Student: How can a binder cover exposed, greasy loop residues while also satisfying the charged groups around them? That is the problem at this site on C-type lectin lectoxin-Lio2 from Erythrolamprus poecilogyrus.

Target: DPQCLPGWSSSDGYCYKVFKEYKRWDDAEMFCRQEVEGGHLVSIHSKTEAKFLARLVFRKFILLNVWIGLSSPGKHGIWRWSDGSSFYYTSWAFGEPNNFLWNEYCVGLMSITGHRKWSDQNCRSKRYFICKAQPQSEGSTW

Starting minibinder: SEEEEEIRRMLRVVREEMRQMWRFFNWLLRQPNPDPEDLGDARRALYIVRRAIQRTNFPDEDYRDLMAAYDELSALFDRIERAAAQ

Predicted starting complex, target first:
Amino acid sequence: DPQCLPGWSSSDGYCYKVFKEYKRWDDAEMFCRQEVEGGHLVSIHSKTEAKFLARLVFRKFILLNVWIGLSSPGKHGIWRWSDGSSFYYTSWAFGEPNNFLWNEYCVGLMSITGHRKWSDQNCRSKRYFICKAQPQSEGSTW
Amino acid sequence: SEEEEEIRRMLRVVREEMRQMWRFFNWLLRQPNPDPEDLGDARRALYIVRRAIQRTNFPDEDYRDLMAAYDELSALFDRIERAAAQ
């Protein structure tokens, strides 16, 4: 009963993959959408999901922050997941979000927290990223 | 060359990481009762950055500058741990 594409990791009904390609936030989101049907930068809805992702990133020895699917479109301070899912779980790192310069409207996993906690960052920064998708359970809905 | 480009990229990466660590450590120093998880994160970050500096074939001048910055971060962390221990 194959559920995820080769190279993707399965957890709790979803498929995930870390891409070690440096991309700005918007480019990373577009990459995820093109890489797999229904793909997006990862959304995070529980501590269990956050721990799974941190472990996945740890295996890759990634030093810098990693993009996730959280942003504040229009710079209004309203955070939204790129996949449209509800925003209620948070894991902001020490003193975050920090919009002091008003140029940090995208969110990454902070490497110095072991990629468990979040920091708002400049969307133009190039970072590795994580895509999330639903399982490819069958070739058609029928 | 590809090797030289990778070394330059690692230089930028390590510098950015240490700047983030500096902000984090200064915030930690100001916490009257820092969370043990945060202290563990700080210690882990020092280990990882030192490994990155030592395993990358940086030119001598860059290596010395990075290790000097690392030593400052390490000293700051020692202050944080002493303050937390009272």

Tutor: All structures and outcomes here are computed predictions, plausible but never measured. Each trial is compared with the baseline, the best design so far.

Student: What comes of the binder replacements p.Gln20His and p.Arg44Trp?

Tutor: They are predicted to diminish binding. Gln20 in helix 1 only grazes target Asn65, Ile112 and Arg127, and Arg44 in helix 2 has no steady partner, so the old contacts explain little. The variant cannot be placed reliably, leaving its new contacts unknown.

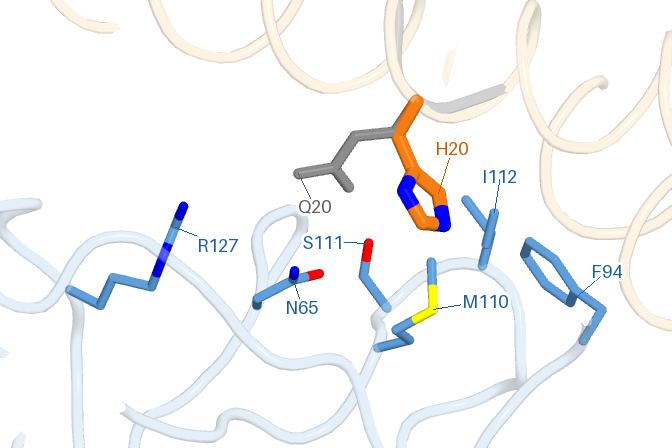
Replacement p.Gln20His is overlaid on the baseline pose, old side chain gray and new orange, with target Asn65, Ile112 and Arg127 in blue. The close-ups each come from a single predicted structure, whose polar contacts are dashed; some don't hold up in repeat predictions, and the text doesn't count them.

Student: And p.Glu16Asp with p.Ala45Thr?

Tutor: The modelled interaction gets weaker. In helix 1, Glu16 lies against target Leu64 and pairs with Arg127; in helix 2, Ala45 touches target Ile112. Aspartate may fall short and threonine may crowd, though the new pose is uncertain.

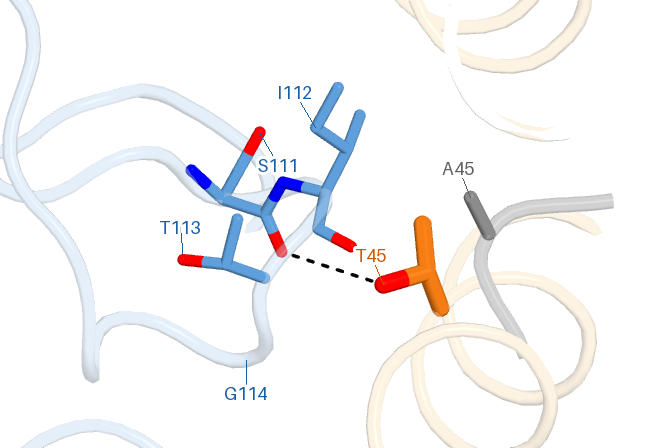
Replacement p.Ala45Thr appears beside target Ile112 and Thr113.

Student: What about p.Glu17Tyr, p.Arg44Gly and p.Ala45Leu?

Tutor: Together they are predicted to diminish binding, with no dependable pose. Glu17 in helix 1 touches target Leu63 and Ile112 and hydrogen-bonds to Ser111. That bond may go, glycine may loosen helix 2, or leucine may be too bulky.

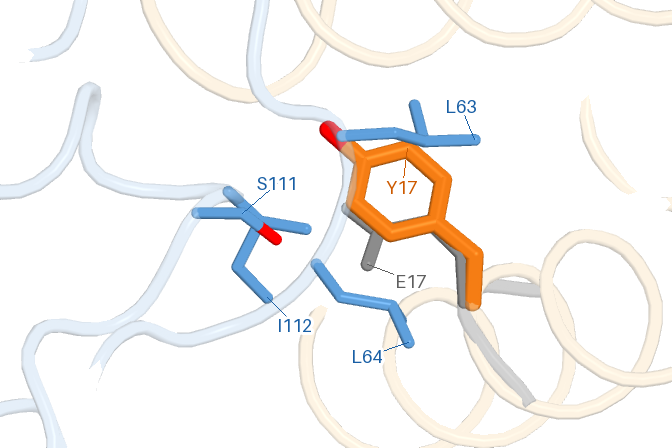
Replacement p.Glu17Tyr is overlaid on the baseline near target Leu63, Ser111 and Ile112.

Student: How do p.Val13Ser and p.Arg44Lys fare?

Tutor: They weaken the modelled interaction. Val13 in helix 1 rests on target Leu63 and Leu64, which small, polar serine probably covers poorly. No reliable pose confirms this.

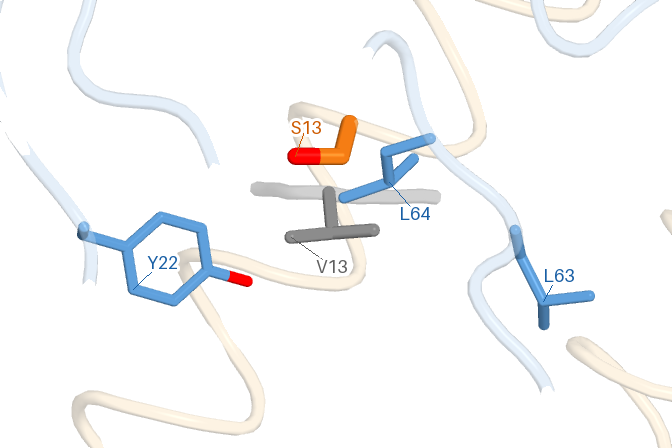
Replacement p.Val13Ser is drawn with target Leu63 and Leu64.

Student: And p.Gln20Gly with p.Asp41Gln?

Tutor: Predicted binding diminishes, and the placement is unclear. Asp41 in helix 2 touches target Thr113 and forms a salt bridge with Arg116. Neutral glutamine cannot keep that bridge, and glycine may destabilize helix 1.

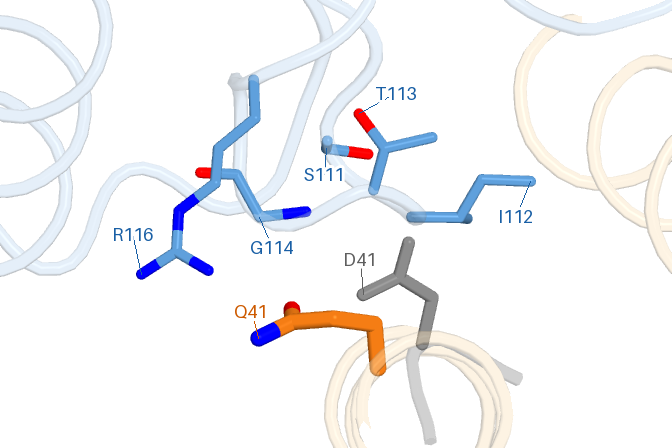
Replacement p.Asp41Gln appears with target Thr113 and Arg116.

Student: What follows from p.Glu16Lys, p.Phe24Val and p.Arg44Ala?

Tutor: A weaker modelled interaction, without a trustworthy pose. Lysine may repel target Arg127, while valine probably cannot span target Phe94 and Ile112 as Phe24 does from helix 1.

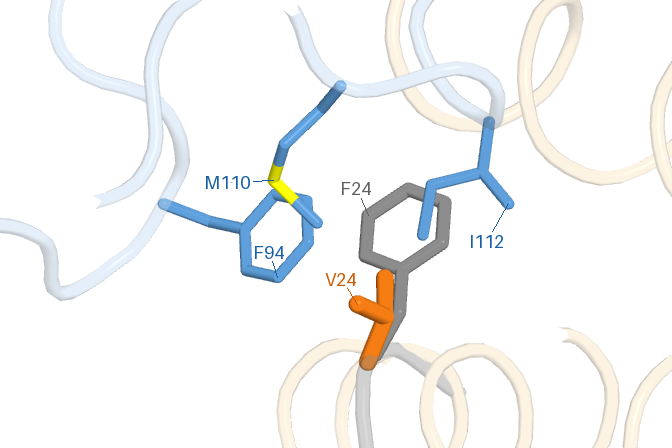
Replacement p.Phe24Val is overlaid on the baseline near target Phe94 and Ile112.

Student: How about p.Arg9Leu, p.Glu16Arg and p.Glu37Leu?

Tutor: This set is predicted to diminish binding. Arg9 in helix 1 touches and hydrogen-bonds to target Tyr22, and Glu37 in helix 2 pairs with target Arg116 and Lys117. The new geometry is unresolved, but leucine side chains offer neither polar interaction, and arginine may repel target Arg127.

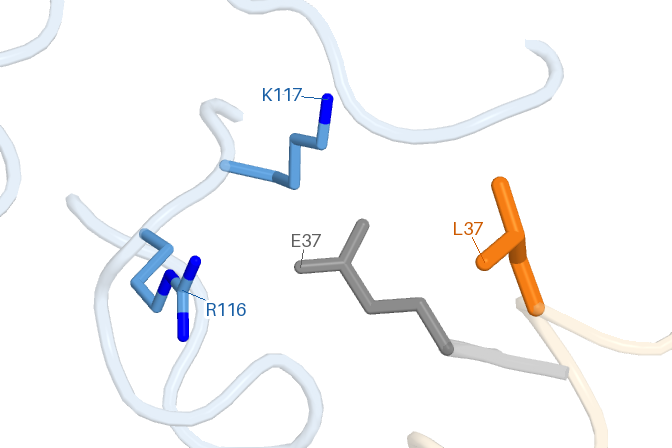
Replacement p.Glu37Leu is shown with target Arg116 and Lys117.

Student: And p.Glu16Asp with p.Phe24Glu?

Tutor: The modelled interaction weakens, and no clear pose emerges. Shortening the partner of target Arg127 may hurt, as may putting charge against nonpolar target Phe94 and Ile112.

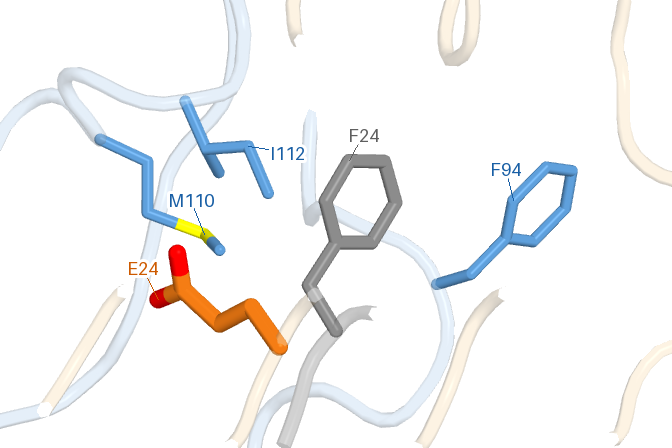
Replacement p.Phe24Glu appears beside target Phe94, Met110 and Ile112.

Student: What do p.Arg9Ile and p.Asp38Trp do?

Tutor: They are predicted to diminish binding. Their contacts are uncertain, but isoleucine cannot keep the hydrogen bond to target Tyr22, nor tryptophan the salt bridge from Asp38 in helix 2 to target Lys117.

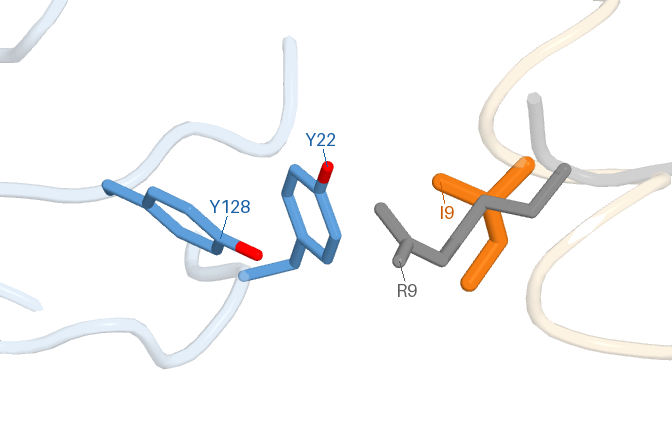
Replacement p.Arg9Ile is drawn with target Tyr22 and Tyr128.

Student: And p.Val13Gln with p.Glu16Gln?

Tutor: The modelled interaction gets weaker, with the pose in doubt. Plausible costs are a polar group against target Leu63 and Leu64 and a missing charge opposite target Arg127.

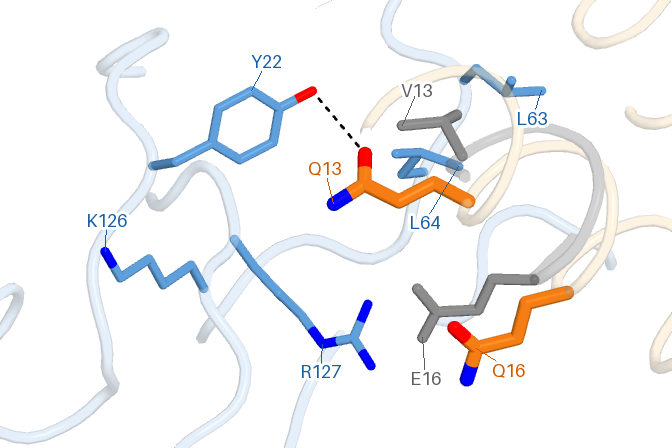
Replacements p.Val13Gln and p.Glu16Gln appear with target Leu63, Leu64 and Arg127.

Student: What about p.Glu37Ile and p.Arg44Glu?

Tutor: Predicted binding diminishes, so the starting design remains the baseline. Isoleucine cannot pair with target Arg116 and Lys117, and the new glutamate apparently fails to compensate, though the variant has no reliable placement.

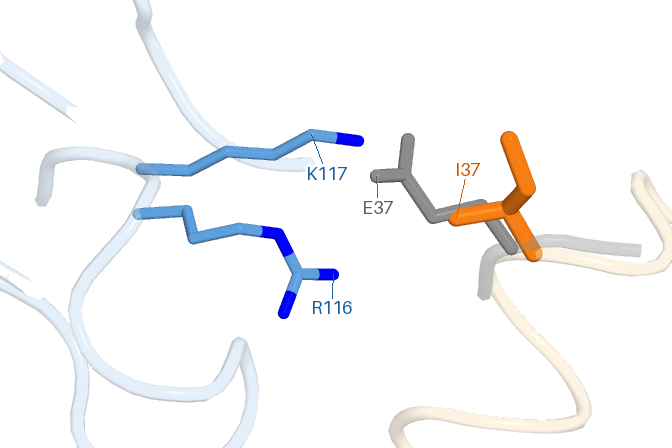
Replacement p.Glu37Ile is overlaid on the baseline near target Arg116 and Lys117.

Student: How do p.Gln20Arg and p.Phe24Met fare?

Tutor: They are predicted to boost binding greatly, and both enter the baseline. Where glutamine only grazed the target, Arg20 forms salt bridges with its Glu96 and Glu104, touches Met110, and hydrogen-bonds to Ser119 and the Asp120 backbone. Flexible Met24 keeps target Phe94 and trades Ile112 for Met110.

The pose shifts. Binder Glu17 switches its hydrogen bond from target Ser111 to Asn65, and binder Met21 and Phe25 reach target Ile112 and Phe94, respectively. Binder Val13 loses target Leu64, and binder Asp38 loses target Lys117. Arginine's network may drive the gain, but neither replacement is tested alone.

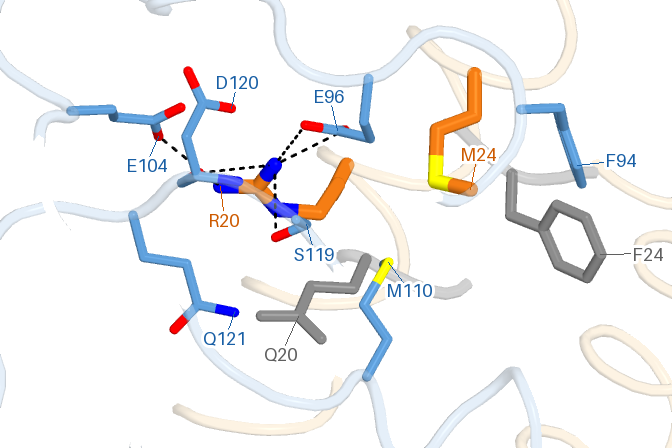
Replacements p.Gln20Arg and p.Phe24Met appear with target Phe94, Glu96, Glu104 and Met110.

Student: And p.Glu6Arg, p.Glu17Tyr and p.Arg20Glu?

Tutor: The modelled interaction gets stronger, and all three carry forward. Tyr17 gives up the bond to target Asn65 but spreads its ring over Leu63, Ser111 and Ile112. Glu20 loses arginine's polar network, keeps target Met110 and takes over the Asn65 bond. Position 6 in helix 1 has no steady contact either way.

As the pose shifts again, binder Val13, Met24 and Asp38 regain target Leu64, Ile112 and Lys117, respectively, while binder Met21, Met24 and Phe25 leave target Ile112, Met110 and Phe94. Tyr17 also appears in an earlier, unfavorable set, so context probably matters.

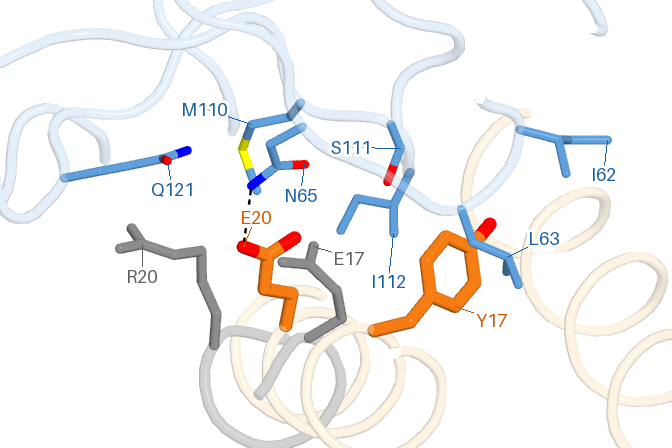
Replacements p.Arg20Glu and p.Glu17Tyr are drawn with target Leu63, Asn65, Met110 and Ile112.

Student: What does p.Met24Trp do?

Tutor: By itself it is predicted to boost binding, and it joins the baseline. Trp24 keeps target Phe94 and Ile112, adds Ala93 and Thr113, and hydrogen-bonds to the Ala93 backbone. A broad ring with an NH donor seems to suit these loops.

Binder Glu20 and Met21 also gain target Ile112, and binder Trp27 bonds to the backbone of target Phe94. These gains apparently outweigh the salt bridges lost from binder Glu16 to target Arg127 and from binder Glu37 to target Lys117.

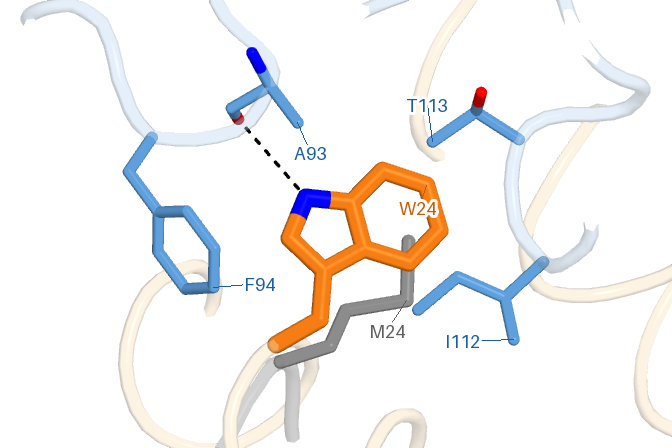
Replacement p.Met24Trp appears with target Ala93, Phe94, Ile112 and Thr113.

Student: And p.Tyr17Phe with p.Trp24Phe?

Tutor: The modelled interaction weakens, so the baseline stands. Phe17 keeps tyrosine's contacts, but Phe24 loses target Thr113 and Ala93, including the backbone bond, and binder Trp27 loses its backbone bond too. Salt bridges rearrange, and binder Ile48 gains target Leu63. Position 24 is the likelier cause, though tyrosine's hydroxyl could matter.

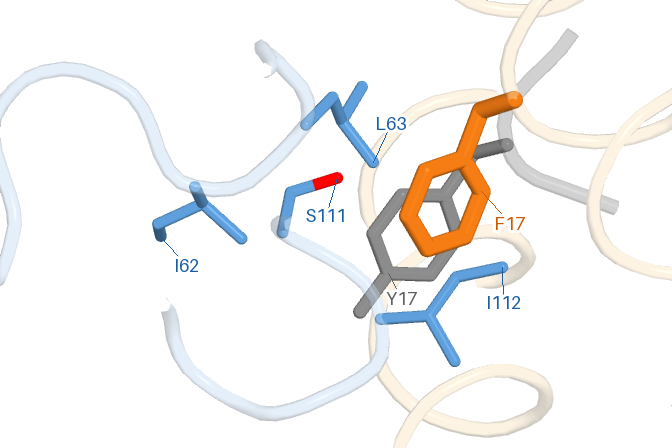
Replacement p.Tyr17Phe is shown with target Leu63, Ser111 and Ile112.

Student: What about p.Arg9Met, p.Tyr17Gly and p.Ile48Trp?

Tutor: They are predicted to diminish binding sharply and are dropped. Binder Arg9 has no steady partner by now, but glycine removes the ring covering target Leu63, Ser111 and Ile112. Ile48 in helix 2 fits against target Phe58 and Ile62, where tryptophan may be too large. Without a credible pose, these remain inferences.

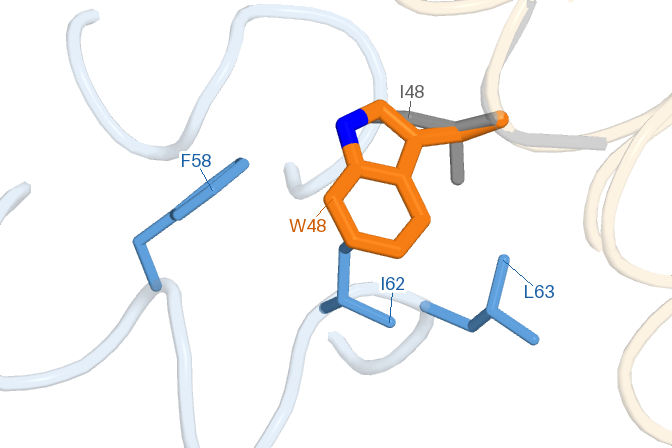
Replacement p.Ile48Trp is overlaid on the baseline near target Phe58, Ile62 and Leu63.

Student: And p.Arg23Lys with p.Arg44Glu?

Tutor: Predicted binding is essentially unchanged, and neither is kept. Lys23 in helix 1 rests on target Phe94 as arginine does. Binder Arg44 now touches target Phe58 but sits near positive Arg116; glutamate has neither contact, so lost packing may offset relieved repulsion.

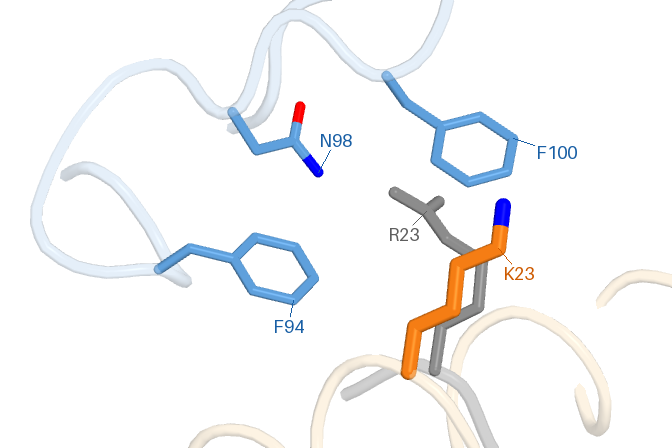
Replacement p.Arg23Lys appears with target Phe94, Asn98 and Phe100.

Student: Which design is best overall?

Tutor: The one carrying p.Glu6Arg, p.Glu17Tyr, p.Gln20Glu and p.Phe24Trp relative to the start. Its modelled interaction is far stronger, and its interface is predicted with confidence.

Final design: SEEEERIRRMLRVVREYMREMWRWFNWLLRQPNPDPEDLGDARRALYIVRRAIQRTNFPDEDYRDLMAAYDELSALFDRIERAAAQ

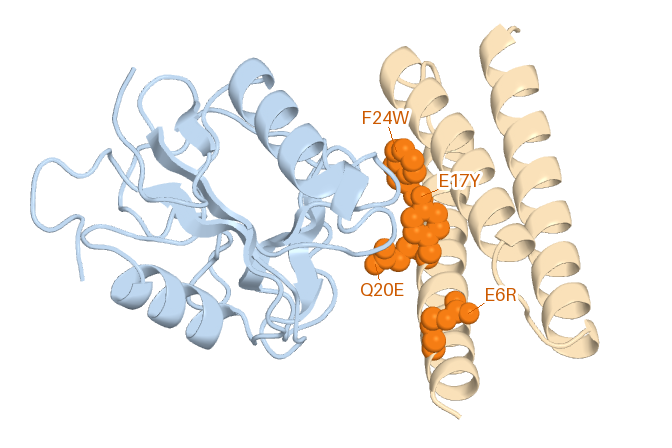
The final complex shows the target in pale blue and the binder in pale orange, with side chains changed from the start as orange spheres.

Student: So what does this target want from a binder?

Tutor: The predictions favor broad nonpolar cover from helix 1: Val13 on target Leu63 and Leu64, an aromatic ring at 17 on target Leu63 and Ile112, and tryptophans at 24 and 27 that pack around target Ala93 and Phe94 while bonding to their backbone. Only Trp24 is supported by a single replacement. Position 20 seems to suit a long polar side chain, glutamate or arginine depending on the pose.

Helix 2 contributes small Ala45 against target Ile112 and aliphatic Ile48 against target Phe58 and Ile62. Binder Asp35, Glu37, Asp38 and Asp41 form an acidic patch facing target Lys47, Arg116 and Lys117.

The predictions lean against neutralizing that patch, making 13 polar, shrinking 17 or 24, or enlarging 45 or 48, although each warning rests on combined replacements.